The target is an antitoxin.

Target sequence: MKERIISNPDICGGEPCIKGTRIPVHIILSHLAAGDDFDIILKNFPGITIEDIKACLEYASYLATEKEISIS

Starting antibody Fv, with each chain numbered sequentially: VH: QVQLQQSGPELVRPGVSVKISCKGSGHTTTNLGLHWVRQSHVKSLEWIGVINIEFGNSNYNQRFKGKATMTVDKSSSTAYLELARLTSEDSAIYYCSRHEYKDKEDEQYWGQGTTLTVSS VL: DIMLTQSPLSLPVSLGDQASISCRSSQGLLSSSGDNDLEWYLQKPGQSPKLLIYKASKRTSGVPDRFSGSGSGTDFILKISRVEAEDLGVYYCFQSRDQPYTFGGGTKLEIK

The predicted pose of the binder on its target:
């Protein structure tokens, strides 16, 4: 997860993105939410891997376990 | 209604470069791959590569690395294929195609083709 | 590279006949999603290729049900149950399992 997701202010405005790309995590998650499976996502995003998609899910899973967090 | 319009035919001498365009119109989902394919009399259909038109990530057929360069101009919805150091073996019809994956259905749209003739 | 071998190279038919076109892959085409990444295209003279079948057996929208794809692993078949004039042209199989993606050599469906 951490190796594959980077938050860099100079890339994507500091938004979490797949390392080595300008693809934000939320873009991958929105495709999954719309019903695209991994195969469709890999075909629509040349240059990313199954591990990158899983890293996006792990990132979301980590955020979902933080109660009350962290907000703001 | 996605439509792909390619630039017109090219007749060139060996050794030069050309840049073929593929302009899209109509509604599409974002993040679709745009493929380049060529068709020659000798080798028939060959896949050149794919580029993500939103983010610019790309993968090339190794046989075309150094020969082909794919780029996109998102503001004009235009993809480009540049072919370098042309030889007569590069004479072919070059197609762009775009895939739209919706509801687990694969819809594809193809440009009309751009004929490249490299005269010796 | 995955090599696709089509047979026959030319398939003469009478209208109304059944036609079968074979595509053999040098490697299996099953994806991690459980689908076979094999497509069938028809190219009519002067036109771009048009997708007929994807995932080995699924027809795209607007393709008549007389077209059917089957097979798995390395051996795939496209069948046309009753050939019509608009079915004439060159059929190509294509794999999207491993890059570089590759096409078969084509099968010309033509009138006897």
């Amino acid at each position: 997860m951490k190796e594959r997701i980077i938050s860099n202010p100079d890339i994507c405005g500091g938004e979490p993105c797949i390392k080595g790309t300008r693809i934000p995590v939320h873009i991958i998650l929105s495709h999954l939410a719309a019903g695209d499976d991994f195969d469709i996502i890999l075909k629509n995003f040349p240059g990313i891997t199954i591990e990158d998609i899983k890293a996006c899910l792990e990132y979301a899973s980590y955020l979902a376990t933080e109660k009350e967090i962290s907000i703001s | 209604q996605v439509q792909l319009q390619q630039s017109g035919p090219e007749l060139v001498r060996p050794g030069v470069s050309v840049k073929i365009s593929c302009k899209g119109s109509g509604h599409t989902t974002t993040n679709l791959g745009l493929h380049w394919v060529r068709q020659s009399h000798v080798k028939s259909l060959e896949w050149i590569g794919v580029i993500n038109i939103e983010f610019g990530n790309s993968n090339y057929n190794q046989r075309f690395k150094g020969k082909a360069t794919m780029t996109v101009d998102k503001s004009s919805s235009t993809a480009y294929l540049e072919l370098a150091r042309l030889t007569s073996e590069d004479s072919a019809i070059y197609y762009c195609s775009r895939h739209e994956y919706k509801d687990k259905e694969d819809e594809q749209y193809w440009g009309q083709g751009t004929t490249l003739t490299v005269s010796s | 590279d995955i090599m696709l071998t089509q047979s026959p190279l030319s398939l003469p038919v009478s209208l109304g006949d059944q036609a079968s076109i074979s595509c053999r892959s040098s490697q299996g085409l099953l994806s991690s999603s459980g689908d076979n990444d094999l497509e069938w295209y028809l190219q009519k003279p002067g036109q771009s290729p048009k997708l007929l079948i994807y995932k080995a057996s699924k027809r795209t929208s607007g393709v008549p049900d007389r077209f059917s794809g089957s097979g798995s692993g390395t051996d795939f078949i496209l069948k046309i149950s009753r050939v019509e004039a608009e079915d004439l042209g060159v059929y190509y199989c294509f794999q999207s399992r491993d890059q570089p993606y590759t096409f078969g050599g084509g099968t010309k469906l033509e009138i006897k």

All structures here are computed, as is every verdict on whether a mutation strengthens, weakens or preserves binding; nothing is measured.

What happens when heavy Asn57Phe is paired with heavy Lys104Arg? The mutant is predicted to bind far worse than the starting design, which remains the incumbent. Originally, heavy Asn57 grazes target Thr21, Ile23 and Pro46, while heavy Lys104 just reaches target Ile40. The mutant cannot be placed reliably on the target, so its contacts offer no explanation.

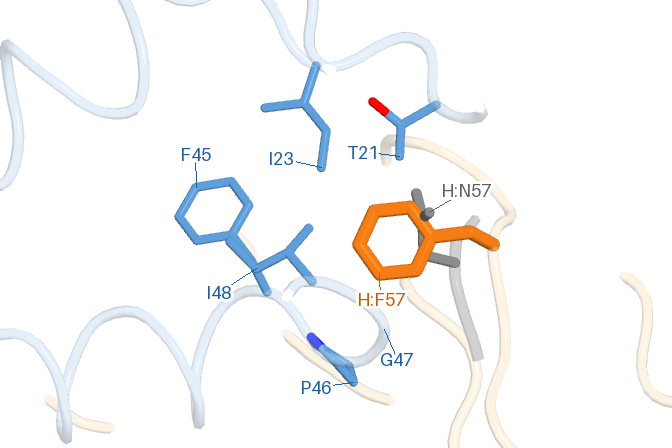
Heavy Asn57Phe near target Thr21, Ile23 and Pro46, with the old side chain in gray, the new one in orange and target residues in blue. Here and below, any dashes link polar atoms that lie close in one sampled model; the text goes by what most predictions agree on, which may be fewer bonds.

How does heavy Tyr101Asp fare with heavy Lys104Leu? Computed binding goes down. Heavy Tyr101 rests against target Lys43 and Asn44 in the incumbent, and a short, charged aspartate may be a poor substitute for its ring. That remains a guess, since the mutant's position is uncertain and the lysine near target Ile40 changes too.

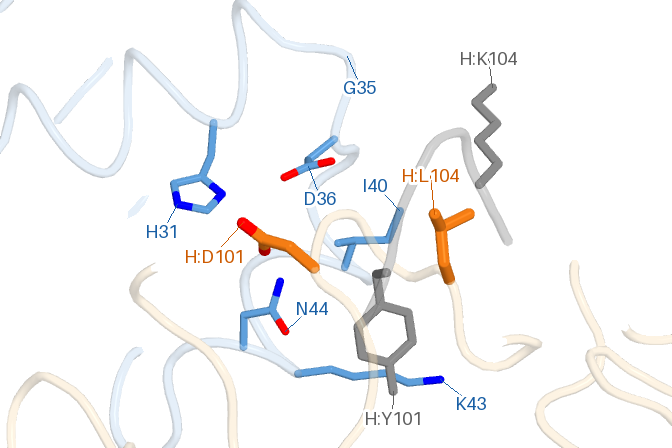
Heavy Tyr101Asp and Lys104Leu, laid onto the earlier design's pose, near target Ile40, Lys43 and Asn44.

What does heavy Gly33Ala do? It is predicted to improve binding, and the mutant becomes the incumbent. Like the glycine, the alanine only skims target Asn44, now also brushing Lys43. Around it, the heavy Leu32 backbone gains a hydrogen bond to target Asn44, and heavy Asn59 takes over from heavy Asn52 in packing against target Pro46. Heavy Asn31 loses its contacts with target His31 and Phe45. Alanine restricts a backbone more than glycine does, so the benefit may come from shaping the loop.

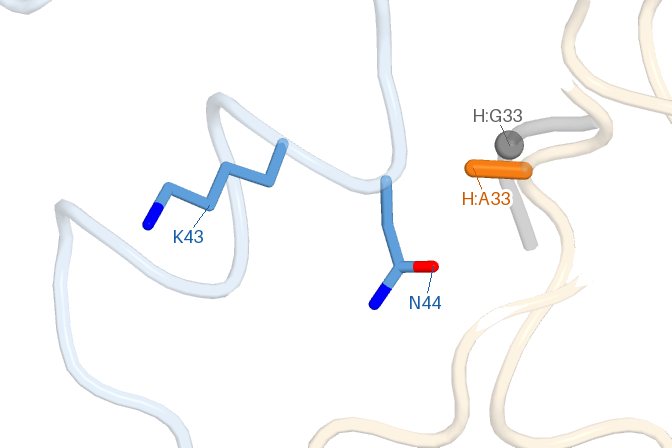
Heavy Gly33Ala beside target Lys43 and Asn44.

What if heavy Ala33Gly comes with heavy Gln108Arg? The pair is computed to be unfavorable. Heavy position 108 has no lasting contact with the target in either form, and the glycine gives up alanine's faint ones. The heavy Leu32 bond to target Asn44 disappears, as does the packing of heavy Asn59 on target Pro46 and heavy Tyr101 on target Ile40. Since alanine was favored on its own, its removal is the likelier cause.

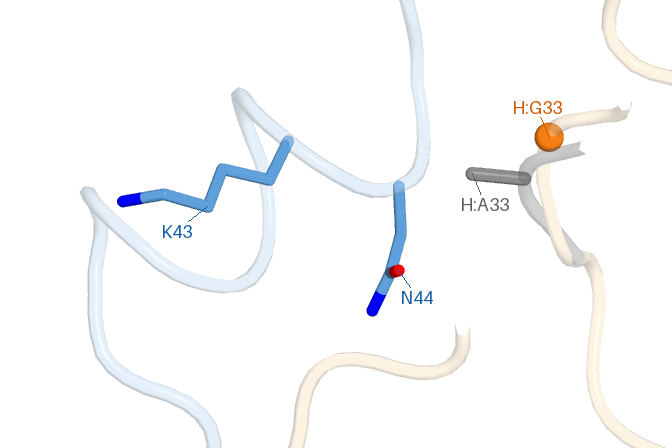
Heavy Ala33Gly beside target Lys43 and Asn44.

How do heavy Phe55Leu and light Asp37Gly work together? Computed binding drops sharply. In the incumbent, heavy Phe55 covers a hydrophobic patch of target Ile23, Pro24, Ile27 and Phe45. Light Asp37 forms a salt bridge with target Lys43, though it also lies near the negative target Asp39. Leucine offers less surface and glycine has no charge, so either could be costly, but there is no dependable model of this complex to tell them apart.

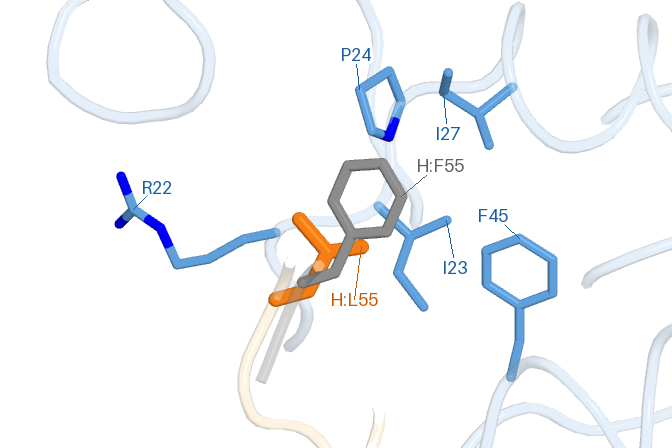
Heavy Phe55Leu among target Ile23, Pro24, Ile27 and Phe45.

What comes of heavy Asn57Tyr? Predicted binding is about the same, so the incumbent stays. The asparagine lies against target Ile23 and Pro46 and hydrogen-bonds to the Pro46 backbone, whereas tyrosine leans on Pro46 and Gly47 as the antibody shifts. The backbones of heavy Thr30, Leu32 and Ala33 find new bonds to target His31 or Asn44, while heavy Asn52 loses its bond to target Asn44 and heavy Phe55 leaves target Pro24. Gains and losses appear to cancel.

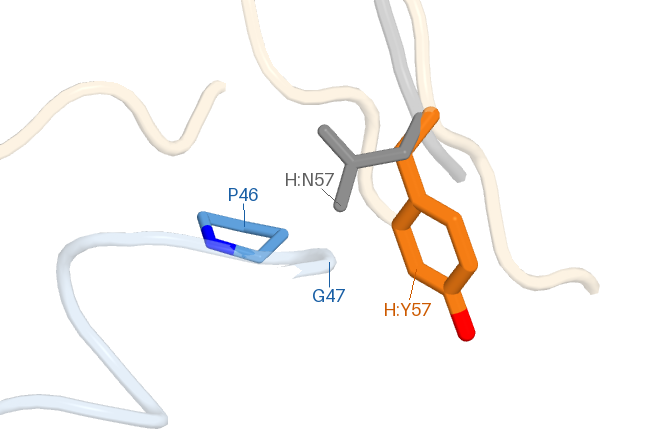
Heavy Asn57Tyr near target Pro46 and Gly47, with the old binder laid onto the new pose.

Does heavy Ala33Ser make a difference? The calculation finds it roughly neutral, and alanine is kept. Serine turns faint contacts with target Lys43 and Asn44 into hydrogen bonds to their backbones, but heavy Leu32 loses its bond to Asn44. A hydroxyl must shed water to bond at an interface, which may further limit the gain.

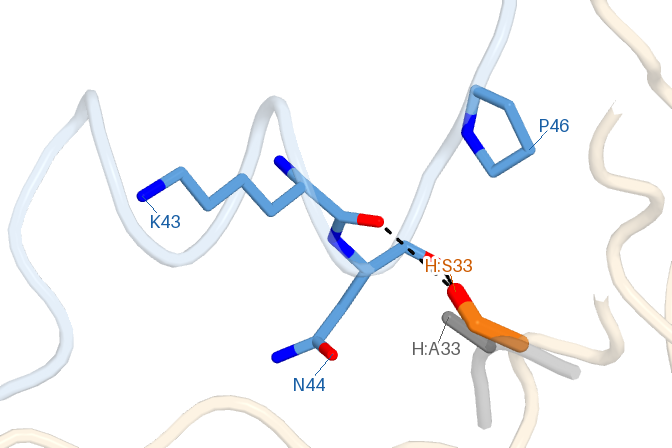
Heavy Ala33Ser with target Lys43, Asn44 and Pro46.

What about light Ser33Asp? Computed binding hardly moves, and the mutation is not adopted. The serine is only marginally in touch with target Asp37, while the aspartate puts a negative charge near both target Asp37 and Asp39. Heavy Tyr101 also trades target Ile40 for Asn44, and heavy Leu32 loses its bond to Asn44. Water may screen the expected repulsion.

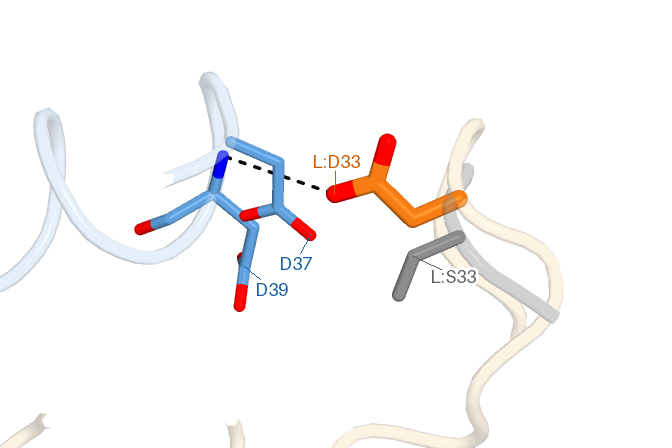
Light Ser33Asp near target Asp37 and Asp39.

How does heavy Asn57Phe fare alongside heavy Tyr101Pro? The mutant is strongly disfavored by the calculation, and no trustworthy arrangement emerges. Phenylalanine cannot reproduce the asparagine side chain's hydrogen bonding near target Pro46. Proline removes the aromatic ring lying on target Ile40 and Lys43 and constrains the loop. Either change, or both, could be responsible.

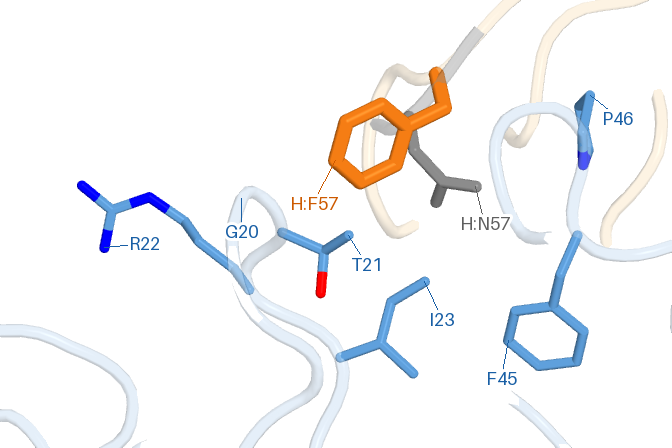
Heavy Asn57Phe near target Thr21, Arg22, Ile23 and Pro46.

What does heavy Asn57Thr do? It is predicted to bind far better, giving a new incumbent that also carries heavy Ala33. Threonine keeps the hydrogen bond to the target Pro46 backbone but nestles against target Thr21 in place of Ile23 and Pro46. Heavy Asn52 now meets target Pro46, and heavy Phe55 reaches target Arg22. The heavy Tyr101 backbone replaces that of heavy Leu32 in bonding to target Asn44, although Tyr101 leaves target Ile40. A compact, branched side chain that can both bond and pack probably lets this loop seat better.

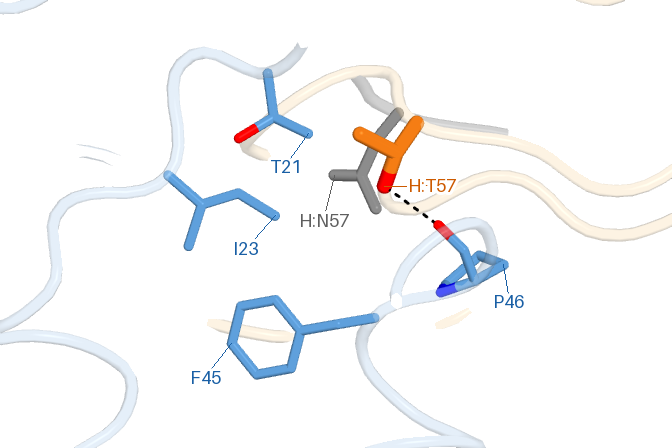
Heavy Asn57Thr with target Thr21, Ile23, Phe45 and Pro46.

What follows from heavy Tyr101Asn with light Asp37Gln? Predicted binding is essentially unchanged, and neither is kept. Heavy Asn101 retains tyrosine's packing on target Lys43 and backbone bond to target Asn44, and swaps packing on Asn44 for another hydrogen bond. Light Gln37 replaces the salt bridge to target Lys43 with a hydrogen bond and removes a negative charge near target Asp39. That aspartate gains bonds from light Ser31 and Ser33 but loses a salt bridge with light Arg97. One polar network seems to stand in for another.

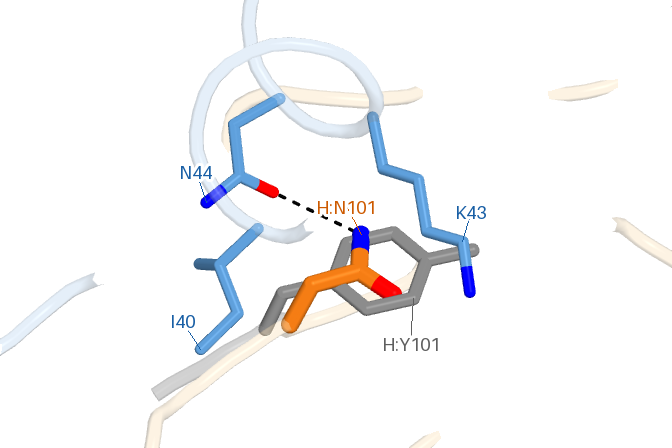
Heavy Tyr101Asn with target Ile40, Lys43 and Asn44.

What if heavy Thr57Asn is combined with heavy Ser58Thr? Computed binding falls steeply. Heavy Asn57 touches target Ile23 but lacks threonine's contact with Thr21 and bond to Pro46. Heavy Phe55 also lets go of target Arg22, and heavy Tyr101 of target Asn44. Heavy position 58 merely skirts target Pro46 and Gly47 either way, so undoing the individually favored Thr57 probably explains most of the fall.

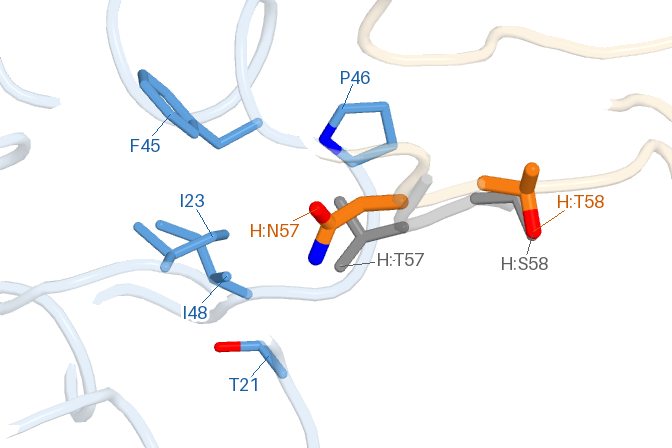
Heavy Thr57Asn and Ser58Thr near target Thr21, Ile23 and Pro46.

How does light Ser32Leu fare? It is computed to be about neutral, leaving the incumbent in place. Serine has no persistent contact, whereas leucine lies against target Asp39 and Ile50 and bonds to Asp39 through its backbone. Light Ser31 and Ser33 also gain bonds to that aspartate. The contacts do not explain why this brings no benefit.

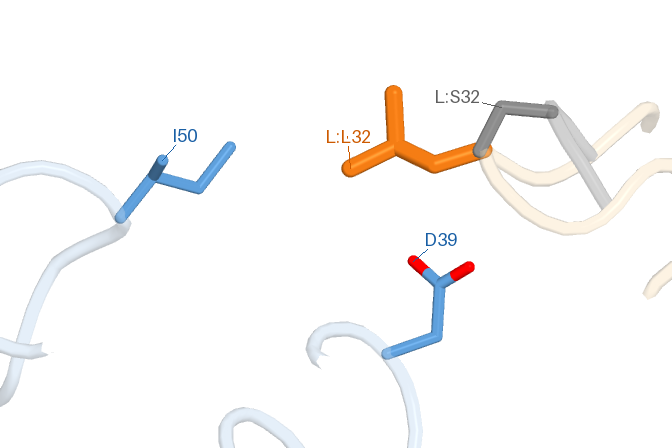
Light Ser32Leu beside target Asp39 and Ile50.

What is the effect of heavy Ser58Ala? Predicted binding holds roughly steady, and serine stays. Both residues make only glancing contact with target Pro46 and Gly47, and nothing else changes, which suggests that the hydroxyl contributes little.

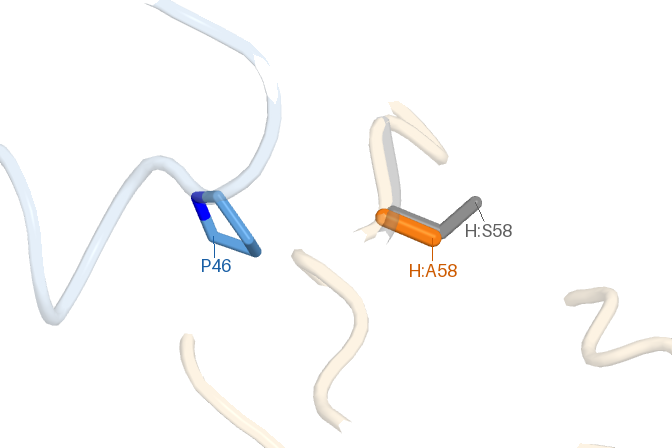
Heavy Ser58Ala beside target Pro46.

What happens with heavy Leu32Tyr and heavy Gly56Glu? The pair is favored by the calculation, and both join the incumbent. Tyrosine, like leucine, only brushes target Asn44, and heavy position 56 has no stable contact before or after. Heavy Asn31 gains a hydrogen bond to target Asn44, while heavy Tyr101 loses its backbone bond there and regains target Ile40. Heavy Asn52 slips off target Pro46, and light Asp35 approaches the like-charged target Asp37. The benefit looks indirect and cannot be assigned to either mutation alone.

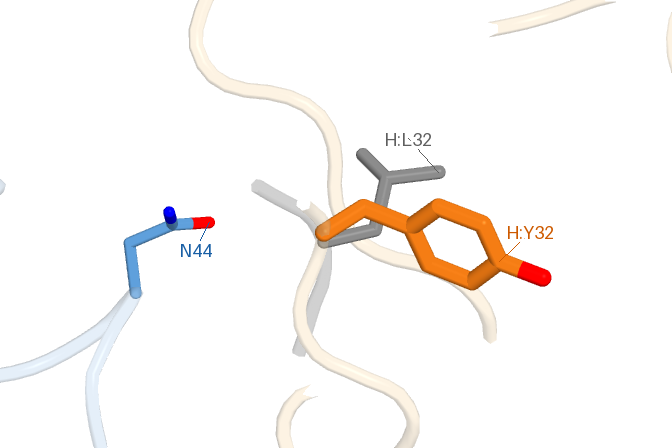
Heavy Leu32Tyr beside target Asn44.

What does heavy Asn52Val do? It is predicted to impair binding severely and is rejected. Asparagine hydrogen-bonds to the backbone of target Asn44, while valine can only press against target Pro46. Heavy Asn31 also loses its hold on target His31, Asn44 and Phe45. New contacts from heavy Thr57, heavy Tyr101 and light Ser32 do not compensate, suggesting that the asparagine's bond helps position the neighboring loop.

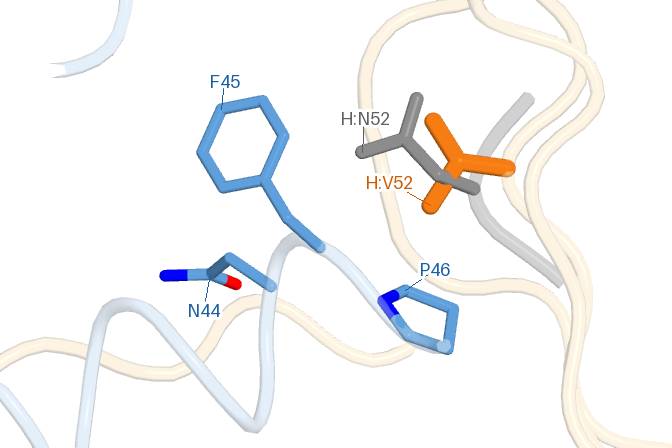
Heavy Asn52Val with target Asn44, Phe45 and Pro46.

The best design overall carries heavy Leu32Tyr, Gly33Ala, Gly56Glu and Asn57Thr, and is predicted to bind far better than the start.

Its sequence: VH: QVQLQQSGPELVRPGVSVKISCKGSGHTTTNYALHWVRQSHVKSLEWIGVINIEFETSNYNQRFKGKATMTVDKSSSTAYLELARLTSEDSAIYYCSRHEYKDKEDEQYWGQGTTLTVSS VL: DIMLTQSPLSLPVSLGDQASISCRSSQGLLSSSGDNDLEWYLQKPGQSPKLLIYKASKRTSGVPDRFSGSGSGTDFILKISRVEAEDLGVYYCFQSRDQPYTFGGGTKLEIK

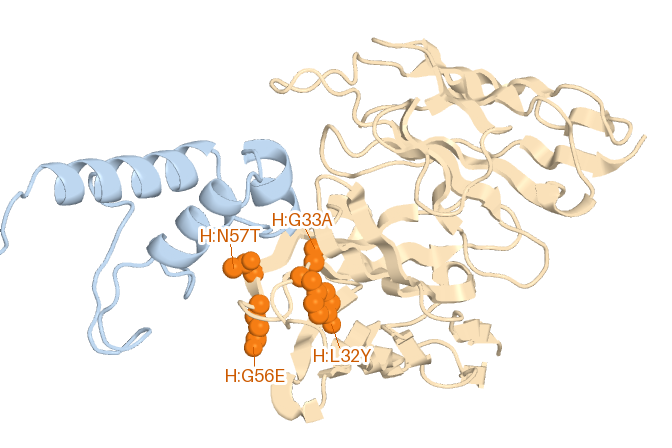
The whole final complex, with the target in pale blue, the binder in pale orange and the side chains that differ from the start as orange spheres.

Against this target, the predictions favor a binder that covers the hydrophobic patch and hydrogen-bonds to the backbone beside it. The second heavy-chain binding loop does both. Its aromatic Phe55 covers target Ile23, Pro24, Ile27 and Phe45, its Val50 meets target Pro46, and its compact polar Asn52, Thr57 and Asn59 bond to the backbones of target Asn44, Pro46 and Gly47, respectively. Threonine at heavy 57 is the clearest single gain, followed by alanine over glycine at heavy 33, where serine does about as well. Heavy Tyr32 and Glu56 are supported only as a pair.

The rest of the modelled interface centers on target Lys43 and Asn44, held by heavy Asn31 and Tyr101 and light Asp37 and Ser96, with light Arg97 pairing with target Asp39. Side chains able to bond here seem to suit, since heavy Asn101 with light Gln37 is tolerated. The predictions argue against valine at heavy 52 and against undoing heavy Ala33 or Thr57. On the weaker evidence of double mutants, they also caution against heavy Leu55, Phe57, Asp101 or Pro101, and light Gly37. Extra contacts around light positions 31 to 33 bring no clear computed gain.